Interviewer: The target is a DUF35 domain-containing protein from unclassified Candidatus Rokubacteria: MSPEPAAGGHVVDFVPVLFPPENLKGLGRYVSVLVKLDTGCQAFGVFRGDPERLRVGTRMVVAHVDAEPDVPFFDVA

The starting antibody Fv is: VH: QVQLQQSGPGLVKPSGTLSLTCAVSGASDDDDTYWSWVRQSPGRGLEWIGGIYFSPYTKYSPSLKSRVTMSVDQPKNQFSLHLTSVTAADTAVYYCARAGESDYYWGQGTLVTVSS VL: DIQLTQSPSSLSVSVGDRVTITCRASQAIFFHLAWYQQKPGKAPKLLLYAASELASGVPSRFSGSGSGTDFTLTISSLQPEDFATYYCQHVFVSSFFGGGTKVEIK

The two are predicted to dock like this:
Amino acid sequence: MSPEPAAGGHVVDFVPVLFPPENLKGLGRYVSVLVKLDTGCQAFGVFRGDPERLRVGTRMVVAHVDAEPDVPFFDVA
Amino acid sequence: QVQLQQSGPGLVKPSGTLSLTCAVSGASDDDDTYWSWVRQSPGRGLEWIGGIYFSPYTKYSPSLKSRVTMSVDQPKNQFSLHLTSVTAADTAVYYCARAGESDYYWGQGTLVTVSS
Amino acid sequence: DIQLTQSPSSLSVSVGDRVTITCRASQAIFFHLAWYQQKPGKAPKLLLYAASELASGVPSRFSGSGSGTDFTLTISSLQPEDFATYYCQHVFVSSFFGGGTKVEIK
């Protein structure tokens, strides 16, 4: 367990992506997630798991930020 | 060549149920695709009703969620819409759609009139 | 709910004109916007997805720009087959269409 809680929030909504933008086509299938962060702001990010694992209210944590593509990835906590 | 053919009654009584079916022909590959219903009326424009994503993940428009059900019968290559408790506000042209690679295939449209 | 406001509601234009249509979202939708063309009696046709990506078979005279809340569709040189109604749609949380922009012959 990390000494600090991972940055995160809860799913507000999500949608599997049908037609990704060019810079995200290399990810294959992914889900766009809207996450209400613990700070109160909402953020868009990428979830690469099975959408059946998600519900409104699912706890998410920031998994990583890659240099390419430069987007936040969320995973289920 | 993928083609979507819609069927279902064009006249529905108030408080009744609107039921439409979209049959797909010429679809070669599975499986993992997106299905949707959209409707259009003169007073309301285009309105997304809902969609079914390749996993059995279904999402409905919030304004219709309490009255709408959509389903896929994969062996028959059919996609169905049921909208309950209809009123005159549900009078519209209804379209089914199926996602392709970077486009949609559309049904021909079905005018459904809700009238006594 | 995230509303989309299209402007203008209609345009009277000539073949060869540059046409610009705008769509403004009531809150940020990032790049999750699509544009459609529709002719009378026909189903809508996808033109652009992810704000700026051309759909299959769409001519390059169509282009899209914007991110966040303010988006534009541009037709660089209008052709006779481009007289139609154009709709934006956000494809993010719930899915709403804009009210449409009718592009008609002057």

Designer: Every structure here is a computed model, and every outcome a prediction rather than a measurement.

Interviewer: Numbering sequentially along each chain, with H: for heavy, L: for light and target residues unprefixed, what do H:Y57->R, H:Y104->L and L:F31->Y do?

Designer: Originally H:Y57 contacts F14 and P16, H:Y104 contacts L18 and F19, and L:F31 meets P21, L24 and F44. The design ranks lower. The arginine pairs with E52 but nears positive R55, the leucine keeps only F19, and the tyrosine only P21. Thinner hydrophobic packing may be responsible.

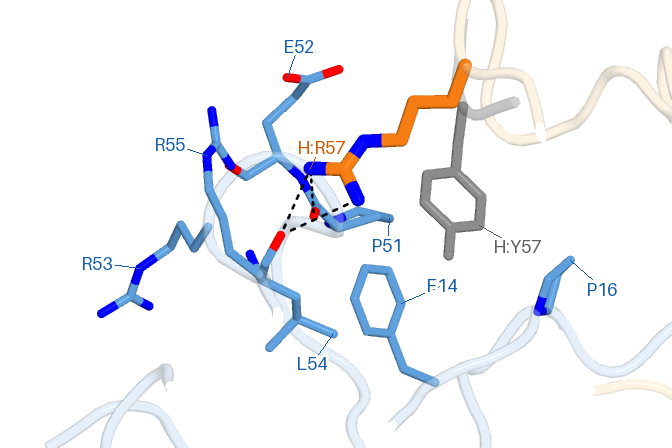
H:Y57->R, old side chain gray and new orange, with target F14, P16, E52 and R55 in blue. These views use one predicted model apiece and draw its polar contacts as dashes; the text follows the consensus of the predictions, so the two can differ.

Interviewer: What about H:D32->Y, H:Y53->W and L:E53->I?

Designer: H:D32 forms a salt bridge with R29, H:Y53 covers V15, P16 and L18, and L:E53 touches P21 and E22. The ranking is essentially unchanged, so the start remains the incumbent. Both new aromatics hydrogen-bond to target backbone, perhaps offsetting the lost salt bridge and lost bonds to E22 and K25.

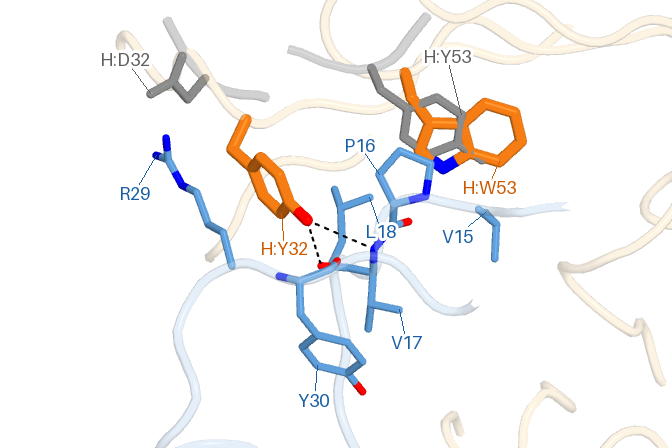
H:Y53->W and H:D32->Y with target P16, V17, L18, R29 and Y30.

Interviewer: And H:Y57->R and L:E53->I together with L:V93->T?

Designer: The first two positions start against F14, P16, P21 and E22, and L:V93 against D13. The calculation strongly disfavors this design. It yields no reliable pose, so contacts cannot explain why.

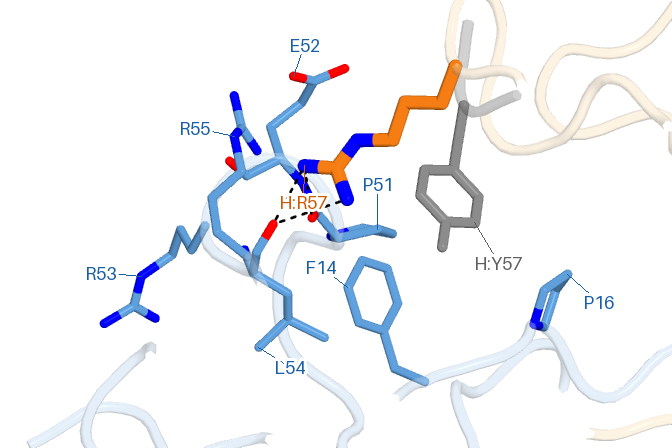
H:Y57->R with target F14, P16, E52 and R55.

Interviewer: How does H:P56->R fare alone?

Designer: The proline only grazes E52. The mutant is expected to be a stronger binder and becomes the incumbent. Its arginine forms a salt bridge with E52, the likely source of the gain.

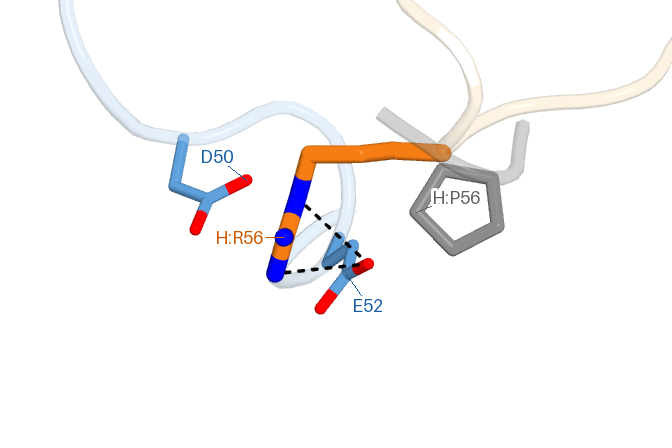
H:P56->R with target D50 and E52.

Interviewer: H:F54 rests on P16 and R29. What does H:F54->W change?

Designer: It ranks about level and is not kept. Tryptophan contacts L18 and R29, apparently an even trade.

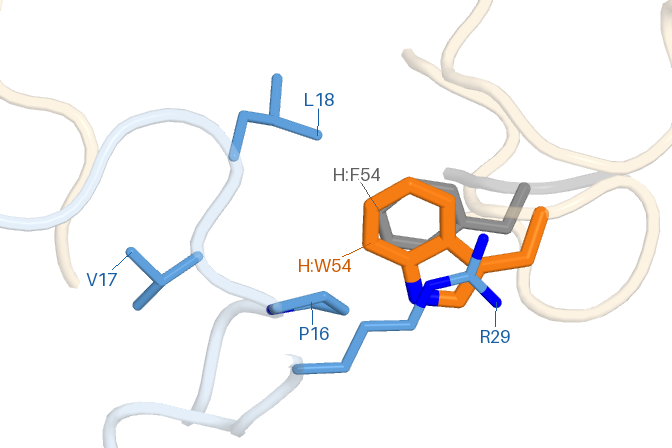
H:F54->W with target P16, L18 and R29.

Interviewer: What of H:G100->A, H:S102->R and H:D103->A in CDR-H3?

Designer: All three original residues merely brush F19. The combination is expected to hurt. No replacement gains a firm contact, while H:Y104 and L:L46 lose their packing against F19, suggesting that this loop helps position its neighbors.

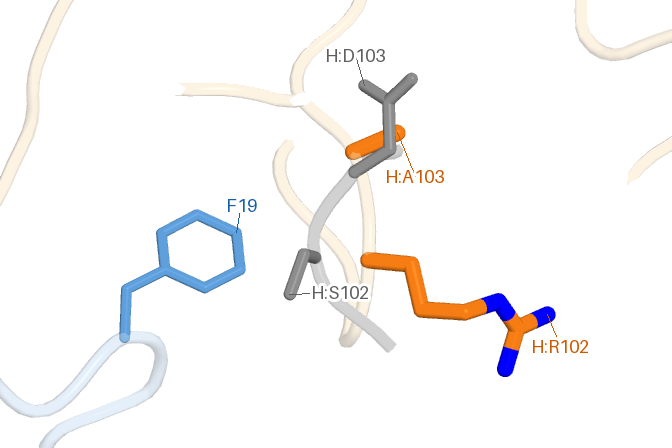
H:S102->R and H:D103->A with target F19.

Interviewer: Suppose the mutations are H:Y53->N, H:R56->K and L:Y49->G?

Designer: H:Y53 covers V15, P16 and L18, H:R56 pairs with E52, and L:Y49 lies against F19 and hydrogen-bonds to K25. This ranks far worse. No dependable pose emerges, so blaming the loss of two aromatic rings is only a guess.

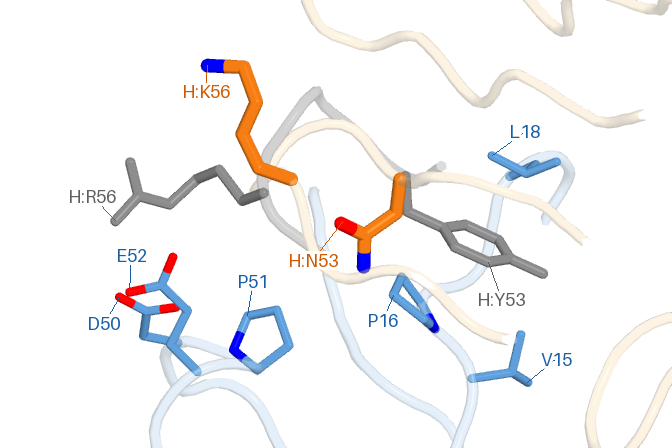
H:Y53->N and H:R56->K, overlaid on the earlier pose, with target V15, P16, L18 and E52.

Interviewer: How about H:Y104->N, L:Y49->F and L:S94->N?

Designer: Both tyrosines press on F19, and L:S94 skims D13. The result is expected to be a much weaker binder. H:N104 hardly reaches F19, while L:F49 keeps it but lacks the hydroxyl for K25. H:Y57 also loses its packing, so the damage is probably shared.

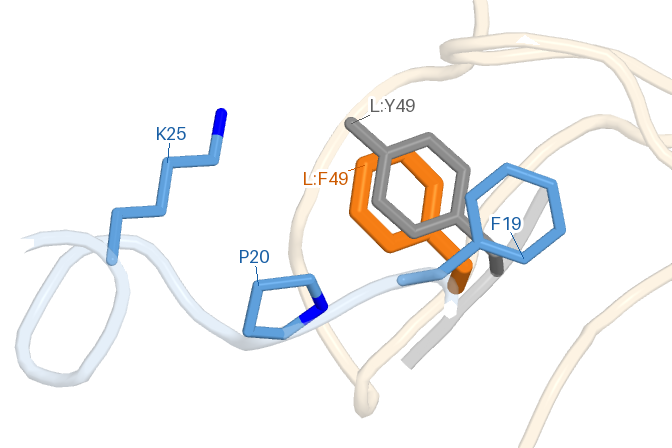
L:Y49->F with target F19, P20 and K25.

Interviewer: H:G100 sits at the edge of F19. What happens with H:G100->Y alone?

Designer: It ranks lower. The ring finds no stable partner, and the contacts leave the drop unexplained. Glycine's flexibility may matter, which would also fit the earlier alanine design.

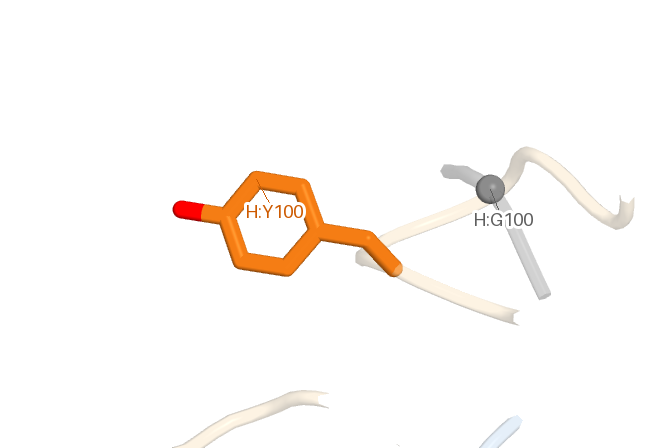
H:G100->Y, with no target residue near enough to draw.

Interviewer: And H:K59->R, L:F31->Y and L:V91->T?

Designer: H:K59 bonds to D13 and the F14 backbone, L:F31 contacts P21 and L24, and L:V91 grazes V15. The calculation favors this design, and all three mutations carry forward. Those contacts persist, and the tyrosine adds a hydrogen bond to Y30. That plausibly helps, but it is not isolated, and the same mutation made no such bond in the first design.

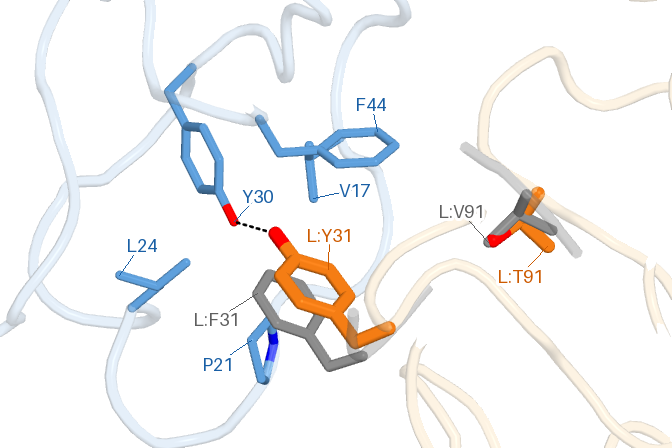
L:F31->Y and L:V91->T with target P21, L24 and Y30.

Interviewer: From there, what do H:Y53->K, H:R59->S and L:Y31->W do?

Designer: H:Y53 spans V15, P16 and L18, H:R59 holds D13 and F14, and L:Y31 meets P21, L24 and Y30. The design ranks far lower. Lysine keeps only P16, serine loses contact, and tryptophan reaches V71 but gives up Y30. The salt bridge from H:R56, which in the incumbent goes to D50, also disappears. These losses probably add up.

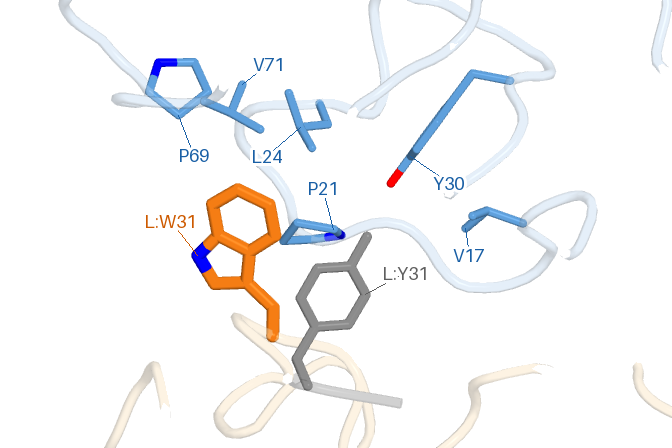
L:Y31->W with target P21, L24, Y30 and V71.

Interviewer: What comes of H:D32->M, H:Y104->P and L:Y49->S?

Designer: H:D32 has a backbone hydrogen bond with R29, both tyrosines contact F19, and L:Y49 also holds K25. This is expected to hurt badly. Methionine lies against R29, which gains salt bridges elsewhere, and both smaller residues still touch F19. Losing the rings, the K25 bond and the D50 pairing may outweigh that.

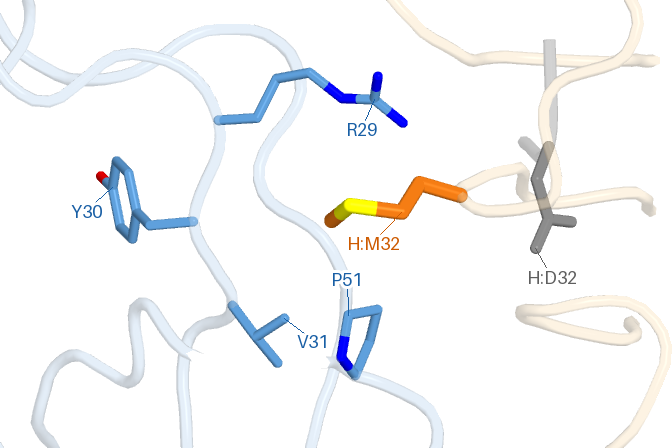
H:D32->M, with the old binder overlaid on the new pose, near target R29, Y30 and V31.

Interviewer: And H:D29->I, H:D32->A and L:V93->A?

Designer: H:D29 has no stable contact, H:D32 bonds to R29, and L:V93 touches D13. This ranks higher and becomes the incumbent. Neither heavy-chain replacement engages the target, L:A93 keeps D13, and H:R59 loses its F14 bond, so the contacts do not explain the gain.

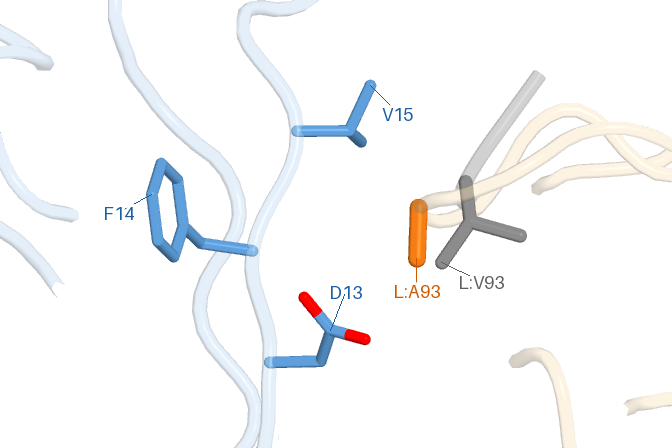
L:V93->A with target D13, F14 and V15.

Interviewer: L:A50 sits against P21. How does L:A50->W compare?

Designer: It is disfavored by the calculation. Tryptophan still touches P21, but L:Y31 loses P21 and L24, and L:Y49 loses K25. The bulky ring probably crowds its neighbors.

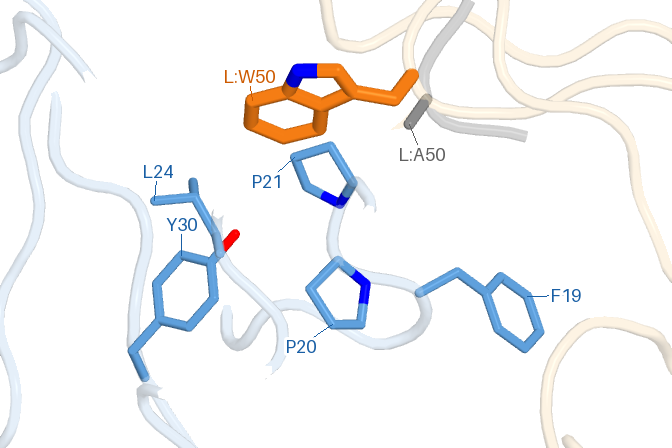
L:A50->W with target F19, P21, L24 and Y30.

Interviewer: What about H:S102->E, H:D103->Y and L:F92->V?

Designer: The heavy-chain pair only skims F19, whereas L:F92 contacts D13, F14, V15, L34 and F44. The design ranks much worse. The pose moves, neither heavy-chain replacement holds a contact, and valine retains only F44. Removing that broad aromatic contact is the likeliest cause, though it is not tested alone.

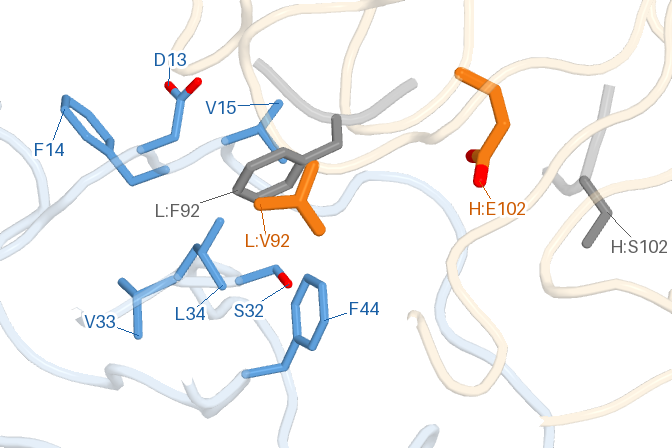
L:F92->V and H:S102->E with target D13, F14, V15, L34 and F44.

Interviewer: Take H:R59->L, H:Y104->M and L:Y31->K. What is predicted?

Designer: H:R59 pairs with D13, H:Y104 lies on F19, and L:Y31 engages P21, L24 and Y30. A far weaker binder is expected. Leucine cannot form the salt bridge, methionine scarcely reaches F19, and lysine finds no steady partner, so three separate patches probably suffer.

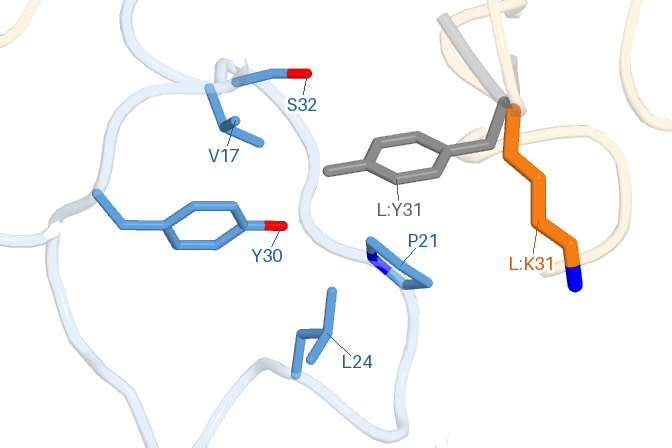
L:Y31->K with target P21, L24 and Y30.

Interviewer: And H:Y34->F, H:Y104->R and L:Y49->H?

Designer: H:Y34 touches L18, and the other two flank F19, with L:Y49 bonded to K25. This ranks lower than the incumbent. Arginine and histidine keep F19, the histidine bonding to its backbone, but the antibody shifts. H:F34 moves to F14 and P16, and H:Y53 loses V15 and L18, which may account for the drop.

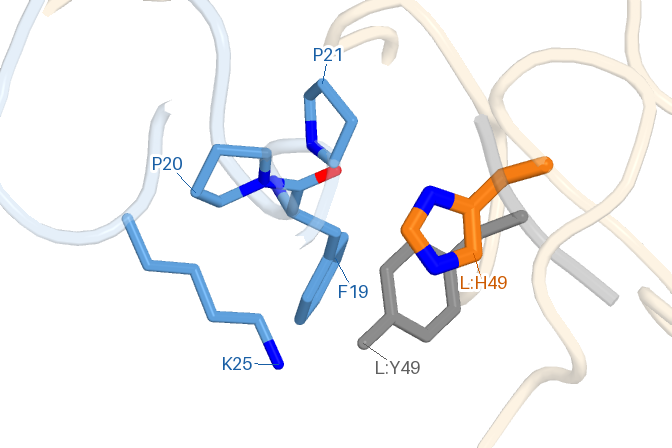
L:Y49->H with target F19, P21 and K25.

Interviewer: Which design stands best overall?

Designer: The one carrying H:D29->I, H:D32->A, H:P56->R, H:K59->R, L:F31->Y, L:V91->T and L:V93->A. It ranks far better than the start, with a confidently modeled interface: VH: QVQLQQSGPGLVKPSGTLSLTCAVSGASIDDATYWSWVRQSPGRGLEWIGGIYFSRYTRYSPSLKSRVTMSVDQPKNQFSLHLTSVTAADTAVYYCARAGESDYYWGQGTLVTVSS VL: DIQLTQSPSSLSVSVGDRVTITCRASQAIFYHLAWYQQKPGKAPKLLLYAASELASGVPSRFSGSGSGTDFTLTISSLQPEDFATYYCQHTFASSFFGGGTKVEIK

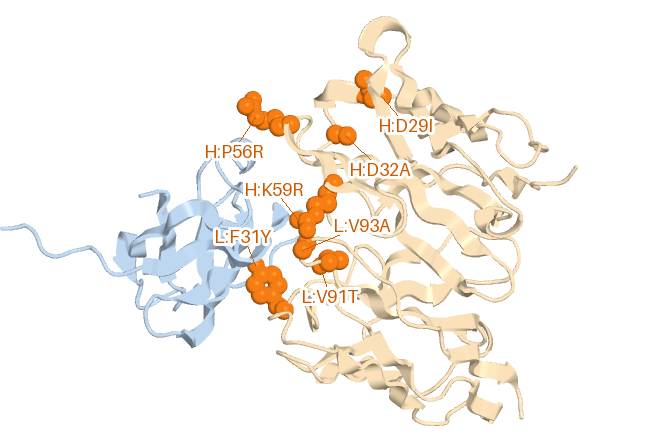
The final complex, target pale blue and binder pale orange, with side chains changed from the start as orange spheres.

Interviewer: So what does this target want from a binder?

Designer: The predictions favor aromatic rings over its hydrophobic surface: H:Y53 and H:Y57 along F14 to L18, H:Y104 and L:Y49 around F19, and L:F92 reaching V15, L34 and F44. Tyrosine seems to suit L:Y31 and L:Y49 because it both packs and hydrogen-bonds, to Y30 and K25 respectively. They also favor positive side chains facing acidic ones, with H:R56 near D50 and E52, and H:R59 at D13. Only H:P56->R shows a gain in isolation.

They disfavor large rings in place of L:A50 or H:G100. Designs that swap the key aromatics for small or charged residues, or remove the charge facing D13, also rank lower, although that evidence comes from combined mutations.